Editing a minibinder against a bacterial AsnC-type protein

Our target is a bacterial protein with an AsnC-type helix-turn-helix domain, from a family of transcription regulators.

Target sequence: MKLDKTDKKILDTLQDNAKITNAQLAAEAGISPPGMIERVKRLENSGVIKKYVALVNPAAVGKGTLAMVNVSLAAHQLPSLDSFTDKINKMEEVLECYHVAGDDDFLLKIAVEDINSYEKFLLEKLTKVEGISKIKTTFVLSTVKYNTKIHFNINQRSQ

The site we will look at combines a strand, Ser133 to Phe139, with a helical stretch, Ile115 to Thr127, and nearby Thr65, Ile132, Leu141 and Ser142.

Our starting binder has 83 residues: GKAKKLKTHFSLSMTPRNVGNPEALKLYVKFLKELFRLVIELINGDDEDEDEKFEELEEVVDEAEEFFDIAAEFIEFARERLQ

A model of the two together, with the target as the first chain:
């Protein structure tokens, strides 16, 4: 799907404020409300807009202990990777999981209440995953920046 | 300040023999707790107990080195910074 200037303005605005109405969004973009509704639905149906969510402060809900965890698997076989991925996707403590290049296979971002909760997570969930050969834990001391907005060029180049 | 003289990057890795062993996992978390506590106290504390904290940190790493490899790299980094 190719994005035009109006689509890019929609995406830029929605990343800052998703509670804006279609009428307000249409007025800002200079198009009709029915036209805006169609454009937003097309962006949603195409997967350009993945989903709408609230961002929650983990500390405010008692989940302020964050860890970055590197995991290596003993073998790079399709059943091992599928089994790992399926199990990780079910673990509520795991906020993010990346298959990474380098010495380790996966990088996880984990949020728990405290270090004792991290122990329970390791004992009851993570180490139960077959094929894990290495776990490296790095606790997050503070979050210096957290930003979900993807910046891009909205306007056509002059010239 | 004085706590910023310490570049305290630590991580602790479990090897294949230790993954899935509940007793090894308890030791792993025990060492993570002690390392985290000592690092935070050194970063945020004043100089009053600094030498005692570093001795305690060295003891934790020496014990952890019997079971886990990466703890040794952390202590060598910390000792170099104090010299």
């Amino acid at each position: 799907m190719k994005l035009d200037k109006t689509d890019k303005k929609i995406l830029d605005t929605l990343q800052d404020n998703a509670k804006i109405t279609n009428a307000q969004l249409a007025a800002e973009a200079g198009i009709s409300p029915p036209g805006m509704i169609e454009r937003v639905k097309r962006l949603e149906n195409s997967g350009v807009i993945k989903k709408y969510v609230a961002l929650v402060n983990p500390a405010a809900v008692g989940k302020g202990t964050l860890a970055m965890v590197n995991v290596s698997l003993a073998a790079h076989q399709l059943p091992s990777l599928d089994s790992f991925t399926d199990k990780i996707n079910k673990m509520e403590e795991v906020l993010e999981c990346y298959h990474v290049a380098g010495d380790d296979d996966f990088l996880l971002k984990i949020a728990v209440e405290d270090i004792n909760s991290y122990e329970k997570f390791l004992l009851e969930k993570l180490t139960k995953v077959e094929g894990i050969s290495k776990i490296k834990t790095t606790f997050v001391l503070s979050t210096v920046k957290y930003n979900t907005k993807i910046h891009f060029n909205i306007n056509q180049r002059s010239q | 300040g004085k706590a910023k003289k310490l570049k305290t990057h630590f991580s602790l890795s479990m090897t294949p023999r230790n993954v899935g062993n509940p007793e090894a996992l308890k030791l792993y978390v025990k060492f993570l707790k002690e390392l985290f506590r000592l690092v935070i106290e050194l970063i945020n504390g004043d100089d009053e107990d600094e030498d005692e904290k570093f001795e305690e940190l060295e003891e934790v790493v020496d014990e952890a080195e019997e079971f886990f490899d990466i703890a040794a790299e952390f202590i060598e980094f910390a000792r170099e910074r104090l010299q």

Every structure and binding outcome here is a computed prediction, and none is measured. Each mutant is built on the best design so far, which we call the template. Edited residues always belong to the binder.

1. We begin with S11Q in a loop, S13V in the strand, and L32F and I40V in helix 2. The starting design has no reliable placement on the target, so we have no contacts to assign. The mutant is predicted to bind less strongly than the template. It finds no reliable placement either, leaving the difference unexplained.

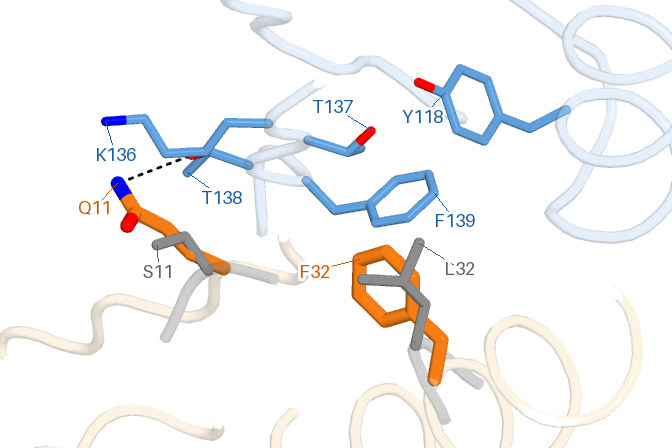
L32F and S11Q near target Tyr118 and Lys136 to Phe139, with old side chains gray, new ones orange and target residues blue. Dashes in these pictures mark polar contacts in a single prediction; the text goes by what most predictions agree on, which may be fewer bonds.

2. Next come P16I in the strand, L35M and F36Y in helix 2, and E76R in helix 4, again with no known contacts. Predicted affinity rises sharply, and this becomes the template. Ile16 packs against target Ile135 and hydrogen-bonds to it backbone to backbone, while Tyr36 rests on target Ile115 and Phe139. Met35 and Arg76 make no lasting contact. Proline lacks a backbone NH, so removing it plausibly lets the strands pair, though no edit is tested alone.

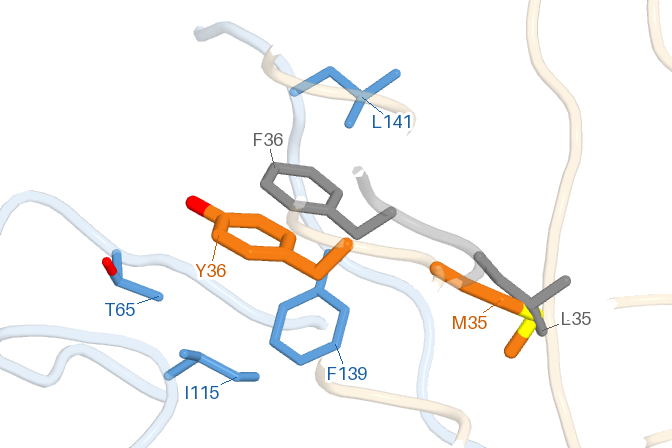
F36Y and L35M beside target Thr65, Ile115, Phe139 and Leu141.

3. Now take F10W, S13E, M14Q and V29Y. Phe10 lies against target Leu141, Ser13 against Lys136 and Val29 against Glu119, and Met14 pairs its backbone with Thr137. The mutant binds much worse in the prediction. It has no dependable pose, so we can only suspect crowding by the larger rings or a disturbed strand.

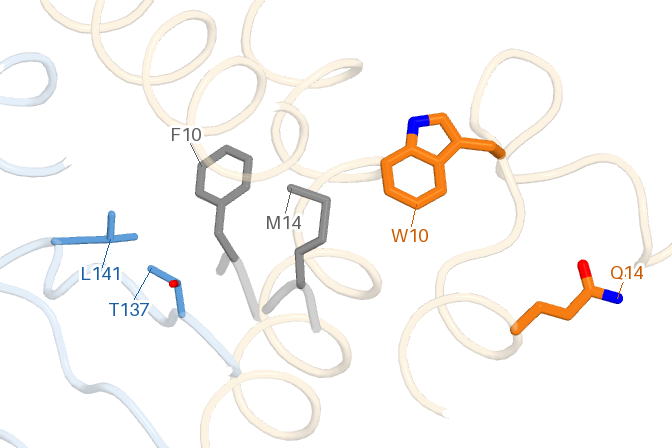
F10W and M14Q, overlaid on the template's pose, near target Thr137 and Leu141.

4. Here we have M14F, T15Q, R17D and Y28I. Met14 pairs with target Thr137, Thr15 touches Lys134 and Lys136, and Arg17 sits against the like-charged Lys134. Tyr28 touches Leu122 and hydrogen-bonds to the side chain and backbone of Thr137. This is a far worse predicted binder than the template. Phe14 adds packing, Gln15 keeps both lysines and Asp17 makes only glancing contact, but Ile28 loses its hold entirely. Isoleucine cannot replace the tyrosine's hydroxyl, which may be the main cost.

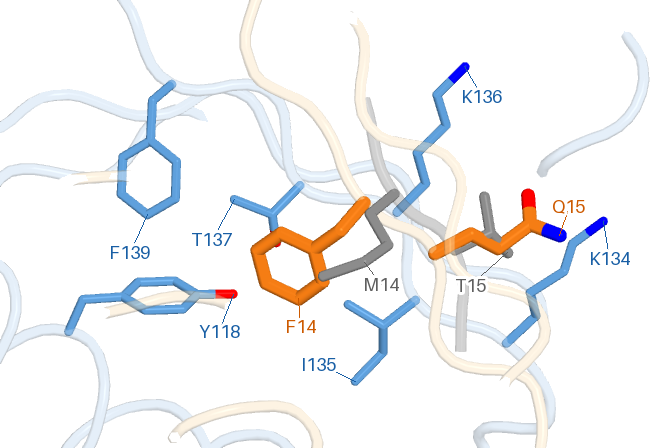
M14F and T15Q with target Tyr118, Lys134 to Thr137 and Phe139.

5. We try F10H, R17Q, L32A and Y36Q. Phe10 meets target Leu141 and Arg17 meets Lys134; Leu32 covers Thr137 and Phe139, and Tyr36 covers Ile115 and Phe139. Next to the template, the mutant is expected to bind far worse. The model can no longer place it, perhaps because two substantial side chains are stripped from a hydrophobic patch.

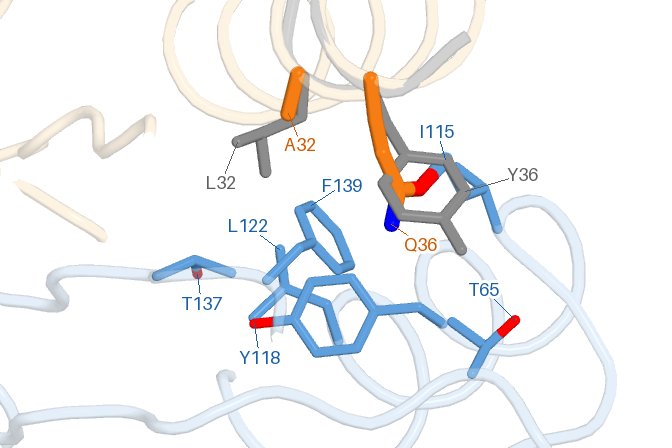
Y36Q and L32A facing target Ile115, Tyr118, Thr137 and Phe139.

6. Consider L12K, S13T, V29Y and V39T. Leu12 grazes target Thr137 and Thr138, while Ser13 touches Lys136, Val29 touches Glu119 and Val39 touches Leu141. The mutant seems to bind much less strongly than the template in the model. Its pose is uncertain. Making two greasy positions polar could be responsible, as could the bulk of Tyr29.

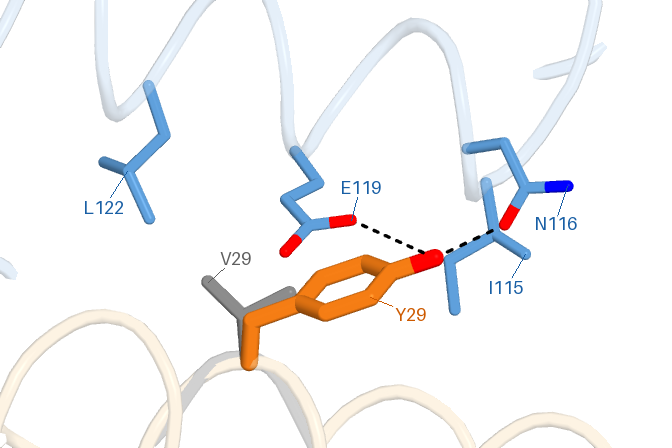
V29Y near target Ile115, Asn116, Glu119 and Leu122.

7. The edits are R17N, V29I, Y36F and I40M. Arg17 lies by target Lys134, Val29 by Glu119, and Tyr36 on Ile115 and Phe139; Ile40 has no regular partner. Computed affinity rises, and we adopt this template. Asn17 keeps its contact without the like charge, Ile29 also reaches Leu123, Phe36 adds Thr65, and Met40 brushes Leu141. Less repulsion and fuller packing probably share the credit.

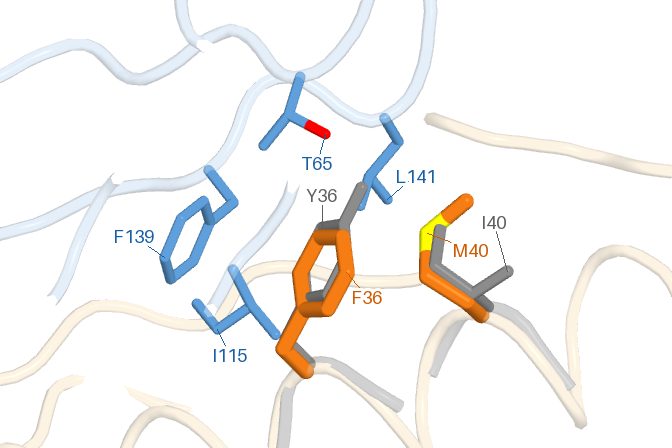
Y36F and I40M with target Thr65, Ile115, Phe139 and Leu141.

8. We turn to F10Q, L32F, K33E and F36H. Phe10 now only skims target Leu141. Leu32 contacts Tyr118, Thr137 and Phe139, and Phe36 contacts Thr65, Ile115 and Phe139. Lys33 lies on Ile115, hydrogen-bonds to Asn116 and forms a salt bridge with Glu119. The mutant is predicted to bind far worse. No trustworthy pose emerges, but a glutamate facing Glu119 would turn attraction into repulsion.

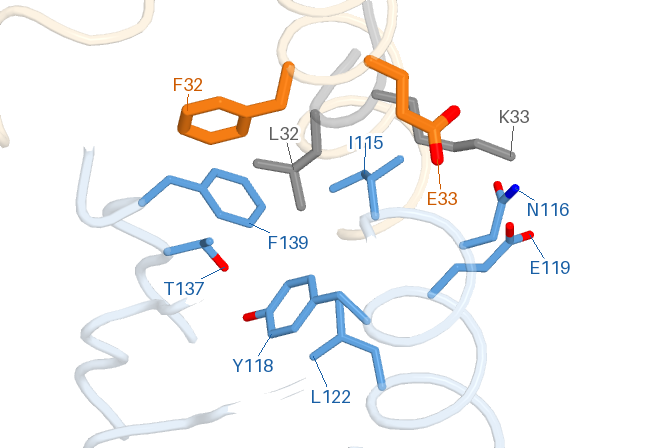
L32F and K33E, overlaid on the template's pose, near target Ile115, Asn116, Glu119 and Phe139.

9. F36Y restores a hydroxyl to the ring lying on target Thr65, Ile115 and Phe139, while A72P and A78I alter helix 4, which makes no sustained contact. This is a better predicted binder, and our new template. Tyr36 retains Ile115 and Phe139. Elsewhere, binder Leu12 now packs and pairs its backbone with Phe139, and binder Val19 reaches Ser133. The longer strand pairing may explain the gain, but we cannot say which edit brings it about.

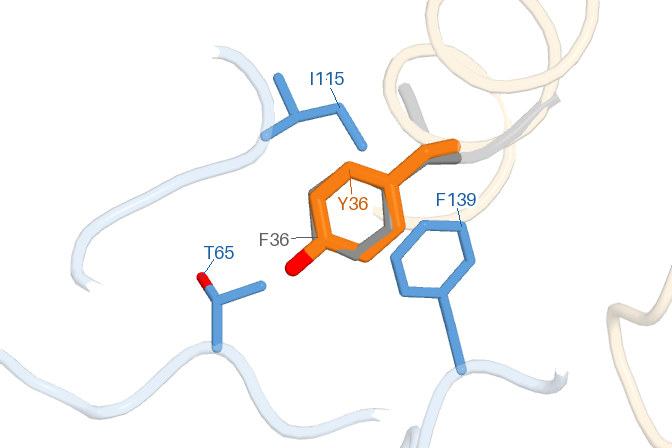
F36Y against target Thr65, Ile115 and Phe139.

10. Take F10I, L25D, I29M and L32V. Phe10 skims target Leu141, Leu25 sits on Leu123 and Thr127, Ile29 on Glu119 and Leu123, and Leu32 on Thr137 and Phe139. Next to the template, modelled binding is worse. Met29 broadens its contacts, but Asp25 gives up Leu123 and Val32 gives up Thr137. A charge beside a leucine and a shortened side chain likely outweigh the extra packing.

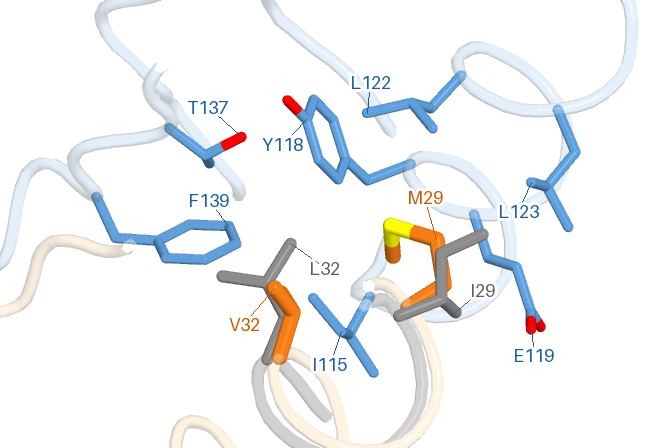
I29M and L32V among target Tyr118, Glu119, Leu122, Leu123, Thr137 and Phe139.

11. Now we make F10L, L12N, K33Q and Y36R. Phe10 skims target Leu141 and Leu12 pairs with Phe139; Lys33 engages Ile115, Asn116 and Glu119, and Tyr36 covers Ile115 and Phe139. The model suggests much weaker binding than the template's. Leu10 loses contact, Asn12 loses the backbone pairing, Gln33 the salt bridge, and Arg36 its hold on Ile115. These losses probably add up.

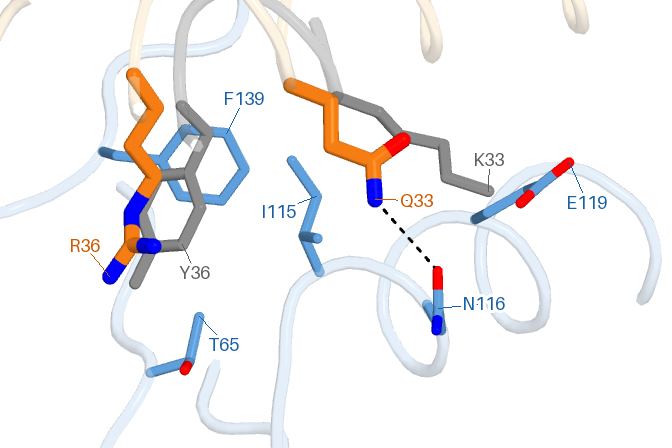
K33Q and Y36R opposite target Thr65, Ile115, Asn116, Glu119 and Phe139.

12. Here the edits are K5E, N18D and D47E. Only Asn18 reaches the target, lightly, at Ser133. Predicted affinity holds about steady, and the template stays. Asp18 brushes the same serine and the other two remain out of contact, suggesting tolerant positions.

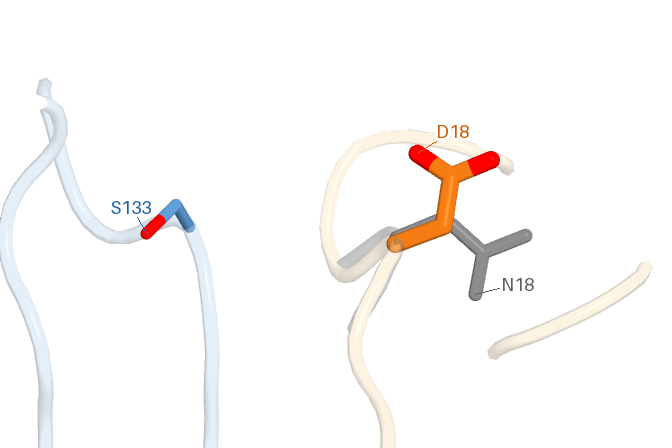
N18D next to target Ser133.

13. We combine L25T, E65Q and F74L. Leu25 rests on target Leu123 and Thr127, and the others have no stable contact. The mutant binds worse, by prediction. Thr25 hardly reaches either partner. As the only edit at the interface it is the likeliest cause and, like Asp25 earlier, suggests a need for hydrophobic bulk here.

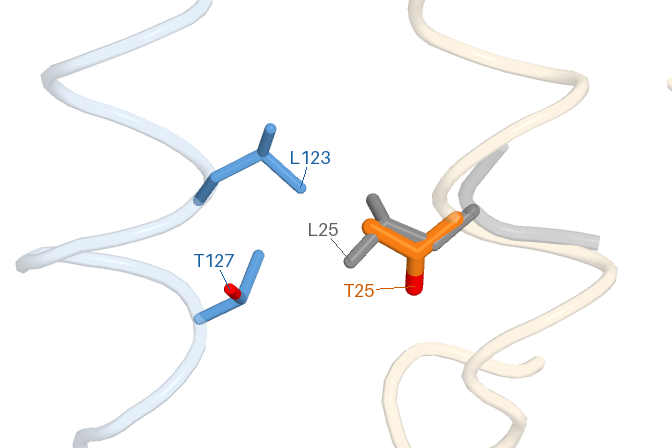
L25T with target Leu123 and Thr127.

14. Next are F10W, L12I, L25E and L32P. Phe10 skims target Leu141, Leu12 pairs with Phe139, Leu25 covers Leu123 and Thr127, and Leu32 covers Thr137 and Phe139. This is computed to be a much worse binder than the template. It has no settled pose. Proline may disrupt helix 2, and glutamate is a poor match for Leu123.

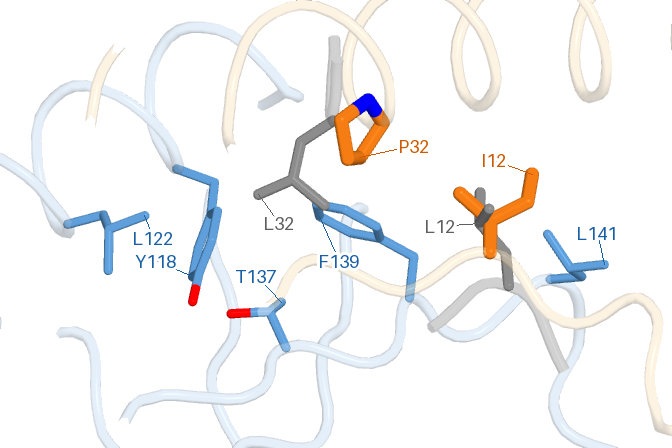
L12I and L32P near target Tyr118, Leu122, Thr137, Phe139 and Leu141.

15. We try F10A, D49G, E58L and F74L. Phe10 skims target Leu141, and the rest make no persistent contact. Next to the template, the mutant is predicted to bind better, so it takes over. Ala10 still grazes Leu141, and binder Leu12 now packs against it. Removing the ring may make room, though the remote edits could matter too.

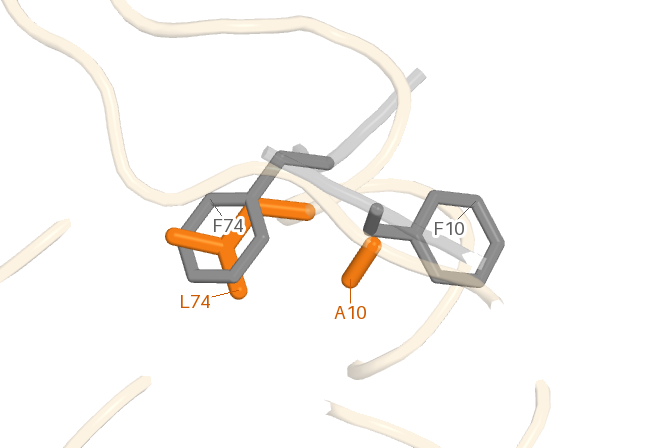
F10A and F74L, with no target residue close enough to draw.

16. Consider M14K, I16K, N18L and Y36A. Met14 and Ile16 pair with target Thr137 and Ile135, and Asn18 brushes Ser133. Tyr36 covers Ile115 and Phe139 and now hydrogen-bonds to Thr65. It seems from the model that the mutant binds far less strongly. We get no reliable pose. Lysines on a strand near target Lys134 and Lys136 may be unwelcome, and alanine cannot fill a ring's space.

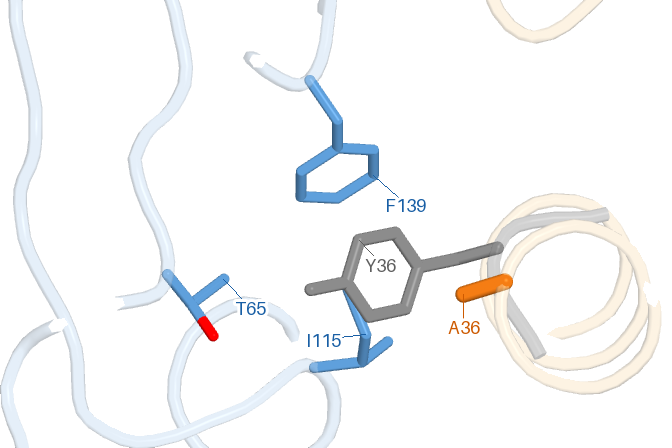
Y36A facing target Thr65, Ile115 and Phe139.

17. Here we make T15W, K33M and M40R. Thr15 touches target Lys134 and Lys136, Lys33 engages Ile115, Asn116 and Glu119, and Met40 brushes Leu141. Predicted affinity falls steeply. Trp15 keeps both lysines and Arg40 hydrogen-bonds to the backbone of Leu141, but Met33 retains only Ile115. Losing its hydrogen bond and salt bridge is a plausible cause.

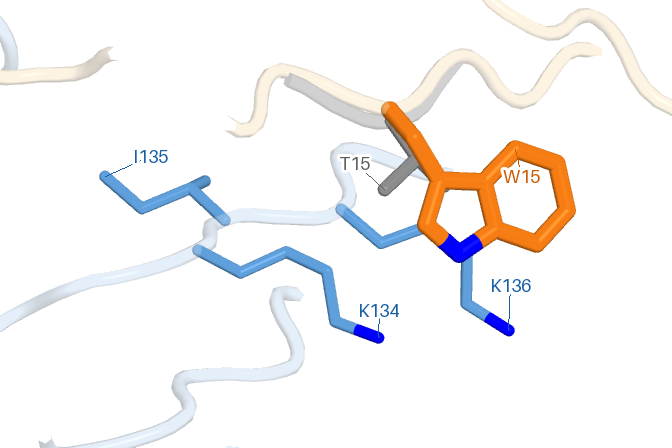
T15W beside target Lys134, Ile135 and Lys136.

Our best design is mutant 15, which also carries the edits of mutants 2, 7 and 9 and is predicted to bind far better than the start.

Final sequence: GKAKKLKTHASLSMTINNVGNPEALKLYIKFLKEMYRLVMELINGDDEGEDEKFEELLEVVDEAEEFFDIAPELIRFIRERLQ

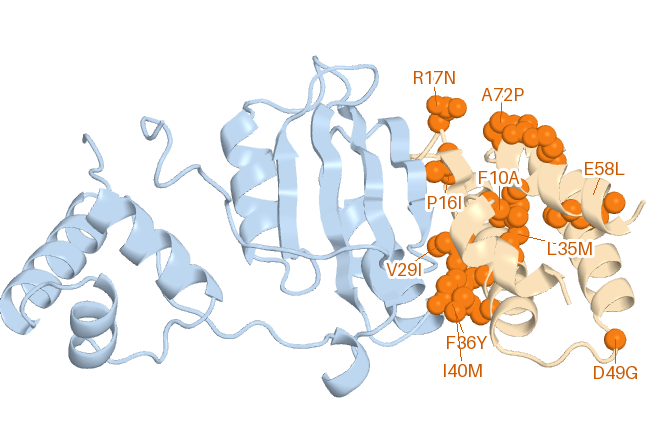
The final complex, target pale blue and binder pale orange, with side chains that differ from the start as orange spheres.

So what does this target want? The predictions favor a binder strand whose Leu12, Met14 and Ile16 pair their backbones with target Phe139, Thr137 and Ile135, followed by Val19 packing near target Ile132. Alongside, they favor a helix with aliphatic side chains: Leu25 and Ile29 over target Leu123, Leu32 over Thr137, and Val39 and Ile43 over Leu141. That helix also offers Tyr28 to hydrogen-bond with target Thr137, Lys33 to meet Asn116 and Glu119, and tyrosine or phenylalanine at 36 to cover Ile115 and Phe139. Alanine suffices at binder position 10.

They disfavor proline in the pairing strand or contact helix, polar or shortened replacements for the hydrophobic contacts, tyrosine at 29, and losing the positive charge at 33. Since the edits always come in groups, each preference remains an inference.